User: The target is an Rv3235 family protein from Nonomuraea, possibly a single domain of it: MPSHDTHGSLALTSHPLVWGAPGAPPDERRLRQLGQALAEVLAGRRPPETLVDRLTDRAYRELVRAGRMIDTPRPPFVGVPHVKEPRDGAIEMCLLVHCGDRSRVLAVRLERRGVQWLCTDFETA

The starting design is a 70-residue minibinder: MITAEEALEKVDKMEKEASEKGLKQLLPLIRLARRRIKRIEEEGINEEAIEQIIEDLEETFEEFKEEFEQ

Here is the predicted structure of the unmutated complex.
């Protein structure tokens, strides 16, 4: 059951940060949305704070430290993720990041942490 | 039981293979695993965690390689 503050306040603020049932892995649409948001942060077009609830503390600090790693004149756009589940409670995905005439690859690992799935690691090349 | 040094050697071989085959899409996956191994090494030896990283990488590397060799 949600806490008093969560029960009353968050339900009324229209920003639930859930991926479906508790502990359930995110579907492809949710994974693509995460990849898109990560690419936007890395391109300097989205504040990293919008993702603070989707990453572990370490991964969030690494995202802030990474800053603008993707230099692009246009907003990045990610393709359909290539998703693998190497073990129960872990997801690894690769996404193409389209930056105008160029493409990069974003790799993301998520792990189940309690009832949430959180990004634990990411890399681009 | 695998040491961090042995795990990094496996990662280096996978990186060489990906580079020789022109499979740039695999490089971020390999770099992600290398960073995880080095972090565990710095935080203290945990051979079970290192072995899990390599097992996961070996599985996903082969699966992604098949998808990207089209």

Where do they meet?

Advisor: Mostly on the target's strands. Binder helix 2 lies over target V105, A107 to R109 and D121 to A125, and reaches R58 and E62 in a helical region. Binder helix 3 covers target H82, K84, E92 and C94, plus loop residues P86 and R87. All structures and binding effects here are computed, not measured.

User: Binder Q25 rests on target V105, R35 forms salt bridges with target E62 and E123, and E63 lies against target K84. How do Q25R, R35Q and E63R together affect recognition?

Advisor: Predicted recognition suffers greatly. R25 moves to target L96, Q35 touches E123 without either salt bridge, and R63 hardly reaches K84. Losing charge pairs and placing an arginine near a lysine could both hurt, but the edits cannot be separated.

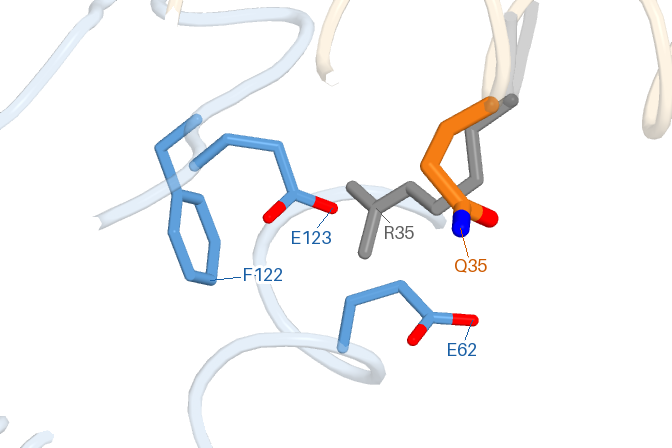
R35Q beside target E62, F122 and E123, with the old side chain gray, the new one orange and target residues blue. These views use one predicted model apiece and draw its polar contacts as dashes; a bond that most other predictions lack is treated as absent in the text.

User: Would R35K alone, at that same arginine, bind better or worse than the starting design?

Advisor: Neither; the prediction is about the same. K35 keeps both salt bridges and hydrogen-bonds to the backbone of target F122, so either positive side chain seems to serve. The starting design stays.

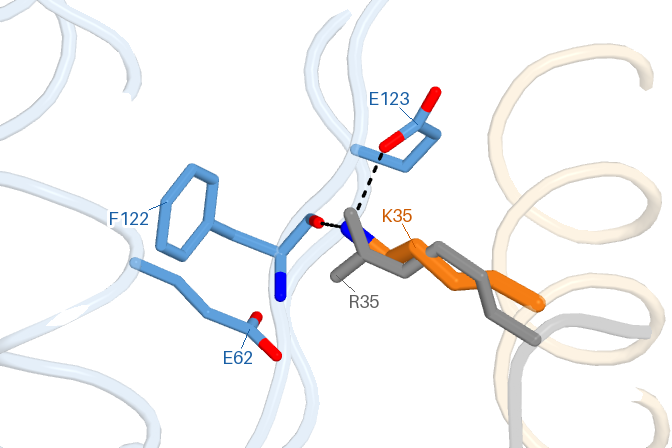
R35K with target E62, F122 and E123.

User: Binder E59 touches target P86, F64 sits on target H82, K84 and C94, and E67 bonds with H82 and K84. After E59F, F64P and E67T, is binding more or less avid?

Advisor: Far less avid, the prediction says. F59 shifts to target K84, while P64 and T67 make no lasting contact. Proline removes the ring and may distort helix 3, though the blame could be shared.

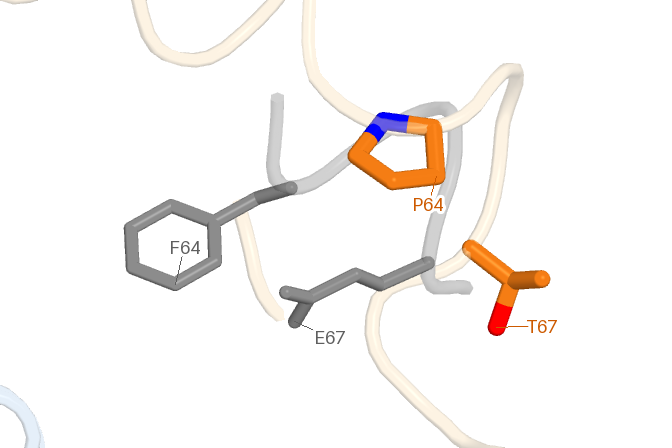
F64P and E67T, with the old binder laid onto the new pose and no target residue close enough to draw.

User: Binder L29 grazes target E92 and A107. What happens to recognition with L29F, plus E63F and F64W at the positions by target K84?

Advisor: Modelled recognition suffers. F29 gains target E92, M93 and C94, but F63 loses its hold and W64 keeps only H82. These larger rings may fit poorly together.

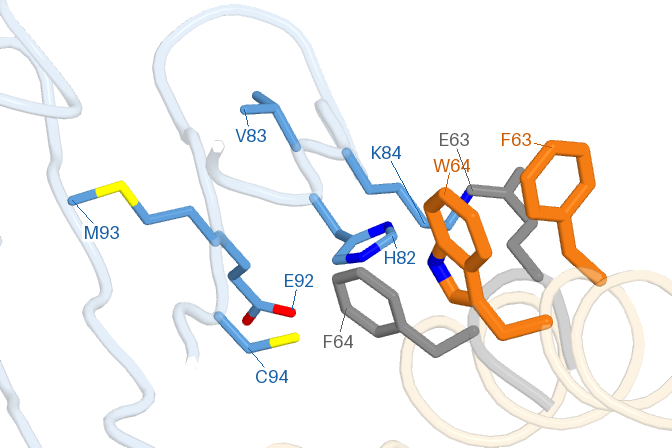
F64W and E63F with target H82, V83, K84, E92, M93 and C94.

User: Binder L32 covers target A107 to R109 and D121 to E123. Would L32M bind better or worse?

Advisor: Better, by prediction, making this the best design so far. M32 covers the same patch apart from E123, and binder F64 picks up target V83. Flexible, unbranched methionine may settle more easily across the strands, though the contacts alone show little reason.

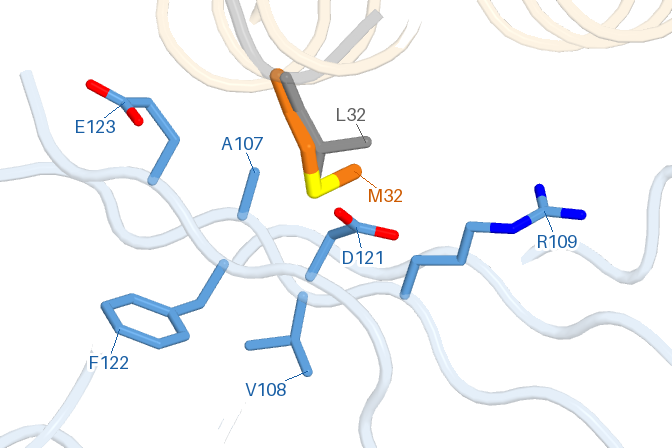
L32M over target A107 to R109 and D121 to E123.

User: Binder F68 leans on target H82. After F68Y, does the design bind more or less avidly?

Advisor: Apparently neither; computed binding looks unchanged. Y68 adds a hydrogen bond to H82, which may only repay the cost of taking its hydroxyl out of water. F68 stays.

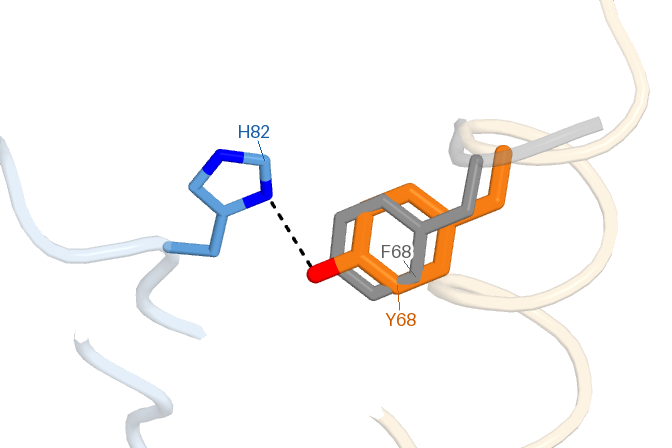
F68Y next to target H82.

User: Binder P28 touches target V105, A107 and E123 to A125. I wonder what P28A does to recognition.

Advisor: Predicted recognition improves, and A28 joins M32 in the best design so far. Alanine keeps only V105, so extra contact at this position is not the explanation. It suits a helix better than proline does, which may help helix 2 sit well.

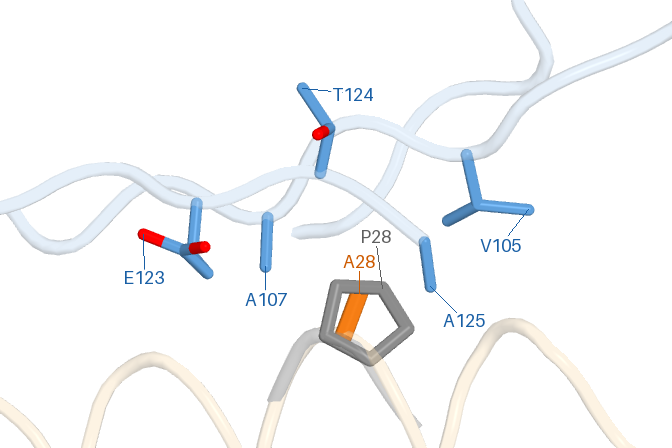
P28A with target V105, A107 and E123 to A125.

User: Binder Q25 now touches target C94 and V105, R35 pairs with target E123 near R65, and E67 holds target H82 and K84. Would Q25P, R35K and E67I bind better or worse than the best design so far?

Advisor: Neither, in the model, although the binder shifts position. P25 meets target R104 and V105, K35 pairs with D121 and E123, and I67 moves to L96. Binder R36 loses target D121, so gains and losses may cancel. These edits are not kept.

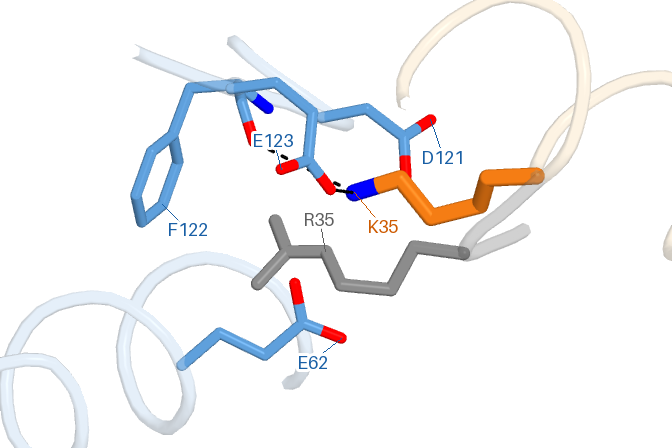
R35K with target E62 and D121 to E123.

User: Binder F68 currently reaches both target H82 and C94. With F68Y on this background, is binding more or less avid?

Advisor: Less avid, the model suggests. Y68 has no stable contact, and binder T60 loses its hydrogen bond to target E92. The edit was neutral earlier, so room for the hydroxyl may depend on how the rest of the binder sits.

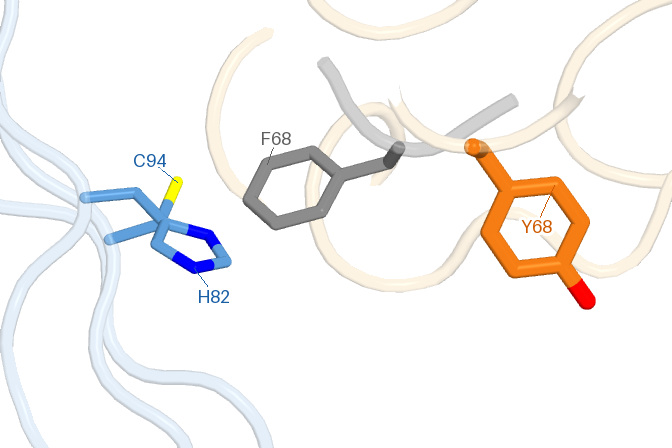
F68Y with target H82 and C94.

User: Binder E63 touches target K84, F64 spans target H82, K84, M93 and C94, and E67 still grips H82 and K84. How do E63A, F64M and E67I affect recognition?

Advisor: Predicted recognition is essentially the same, and the edits are set aside. A63 still touches K84, M64 retains H82, M93 and C94, and I67 only brushes H82. Methionine seems able to stand in for the ring, and the polar bonds of E67 look dispensable in this combination.

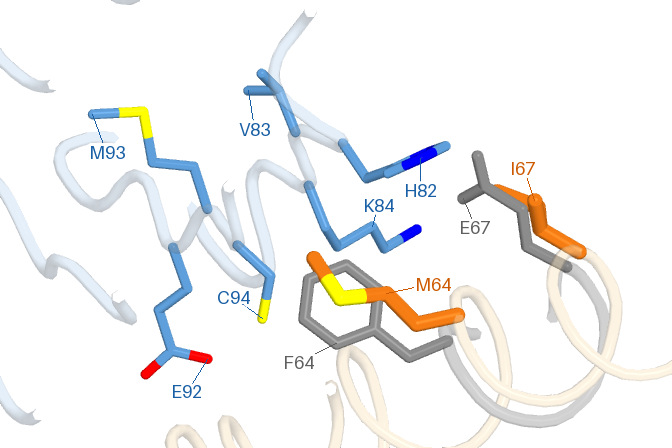
F64M and E67I with target H82 to K84 and E92 to C94.

User: Binder K24 touches target V105 and hydrogen-bonds to the backbone of target S103, while E59 and E63 lie on target P86 and K84. Would K24P, E59I and E63A bind better or worse?

Advisor: Better than the reference, as computed, so all three enter the best design so far. P24, I59 and A63 keep V105, P86 and K84 respectively, and binder A28 gains target A125. Nonpolar side chains plausibly suit valine, proline and the carbon stem of lysine, but no single edit can take the credit.

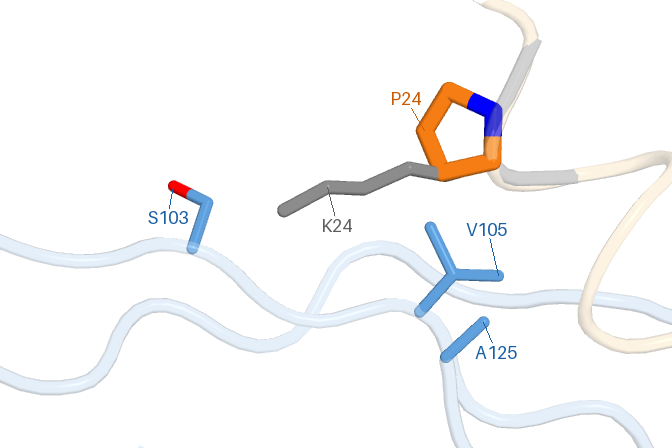
K24P with target S103, V105 and A125.

User: Binder E55 forms a salt bridge with target R87. After E55R, is binding more or less avid?

Advisor: Apparently neither, in the prediction. R55 makes no persistent contact. The lost bridge probably matters little, perhaps because binder D56 also pairs with R87. E55 stays.

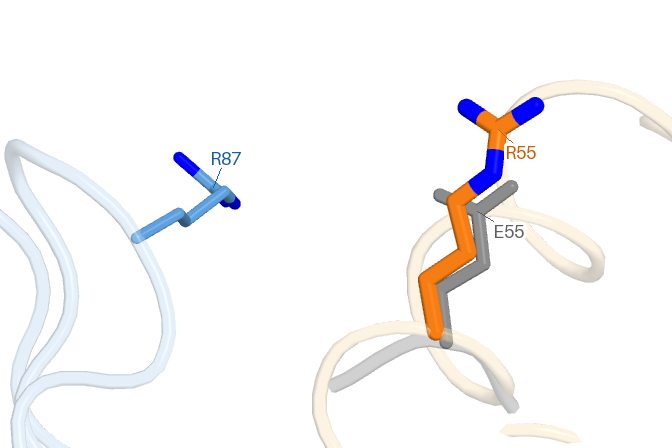
E55R near target R87.

User: Binder R35 bridges target E62 and E123 in the best design so far. What does R35K do to recognition here?

Advisor: Modelled recognition looks essentially the same. K35 preserves both bridges and again reaches the backbone of target F122, suggesting that charge matters more than shape. R35 stays.

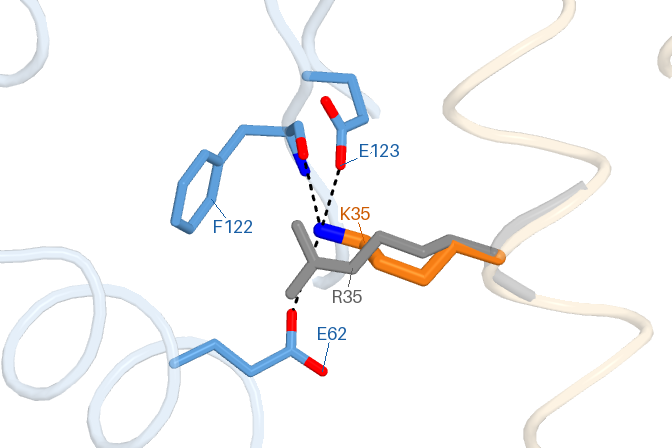
R35K alongside target E62, F122 and E123.

User: Binder L27 just skims target A125. Would L27K bind better or worse?

Advisor: Neither; it is expected to bind about the same. K27 rests on A125, but this position probably lies too near the rim to matter. L27 stays.

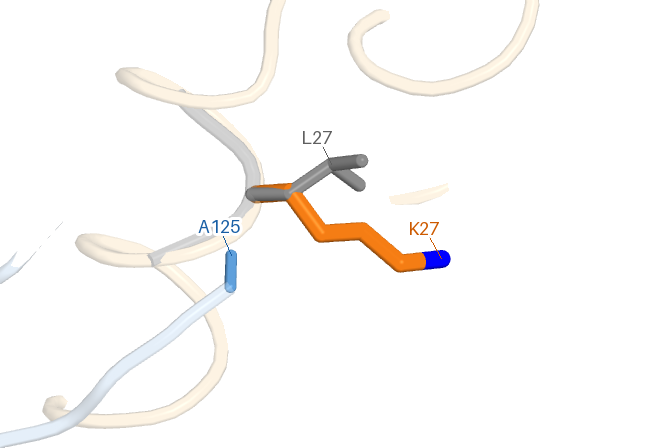
L27K beside target A125.

User: Binder A63 sits against target K84. After A63V, is binding more or less avid?

Advisor: Computed binding looks unchanged. V63 also touches K84, while small contacts come and go elsewhere. Either small nonpolar residue seems adequate, and A63 stays.

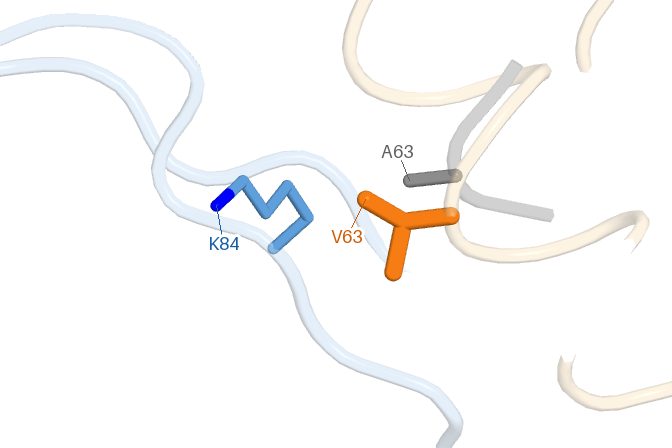
A63V against target K84.

User: Binder F64 lies over target H82, K84, M93 and C94. How does F64Y affect recognition?

Advisor: Recognition is predicted to stay essentially the same. Y64 gives up M93 but keeps the others and hydrogen-bonds to the backbones of H82 and C94. Its hydroxyl seems accommodated without net benefit, so F64 stays.

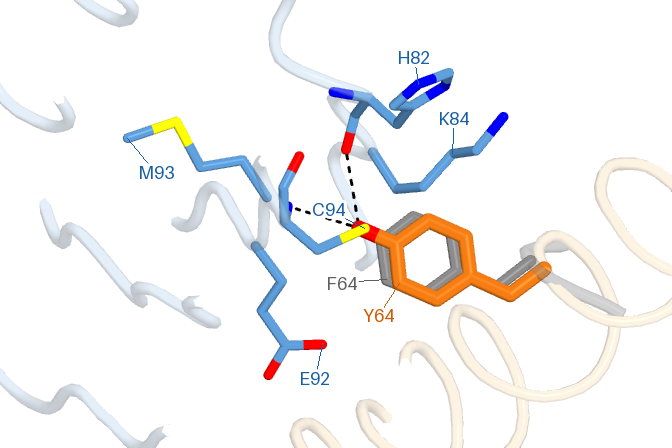
F64Y with target H82, K84 and E92 to C94.

User: Binder E43 scarcely reaches target R58, and F64 and E67 both contact target H82 and K84. Would E43P, F64N and E67D bind better or worse?

Advisor: Worse than the reference, by prediction. P43 has no regular contact, and N64 and D67 keep only K84. Shorter polar side chains probably leave the patch around H82 and C94 uncovered, though proline could also disturb helix 2.

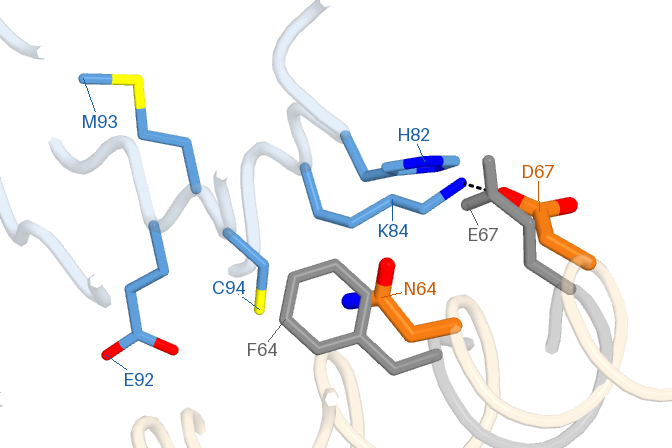
F64N and E67D with target H82, K84 and E92 to C94.

User: Which design is best overall?

Advisor: The one carrying K24P, P28A, L32M, E59I and E63A. It is predicted to bind far better than the start, with a confidently modelled interface: MITAEEALEKVDKMEKEASEKGLPQLLALIRMARRRIKRIEEEGINEEAIEQIIEDLEITFEAFKEEFEQ

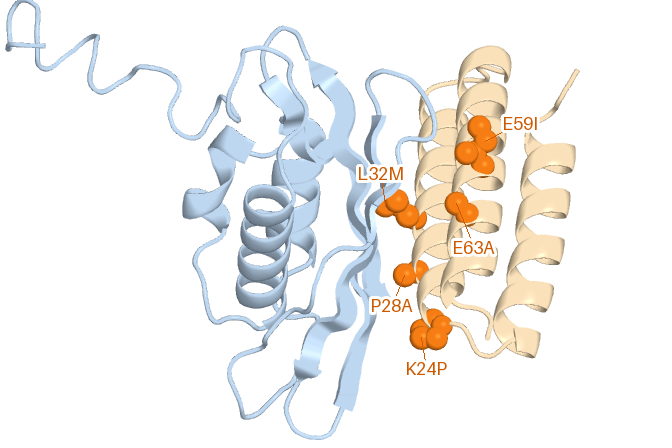
The whole final complex, with the target pale blue, the binder pale orange and side chains that differ from the start as orange spheres.

User: What does this target want from a binder?

Advisor: On binder helix 2, the predictions favor methionine over leucine at 32, across target A107 to R109 and D121 to F122, and alanine over proline at 28, by target V105. They accept arginine or lysine at 35, facing target E62 and E123. Binder R36 and R39 pair with target D121, and D56 with target R87 and R109, but these are never varied.

On helix 3, they favor a sizeable, largely nonpolar side chain at 64 over target H82 and C94: phenylalanine, tyrosine or, in one combination, methionine. Phenylalanine is the safer choice at 68. P24, I59 and A63 are favored as a group, and valine also fits at 63. Positions 27 and 55 look tolerant.

Designs with an uncharged residue at 35, arginine or phenylalanine at 63, or proline, asparagine or tryptophan at 64 are all predicted to bind worse. Each carries other edits too, so these are choices to treat with caution rather than isolated causes.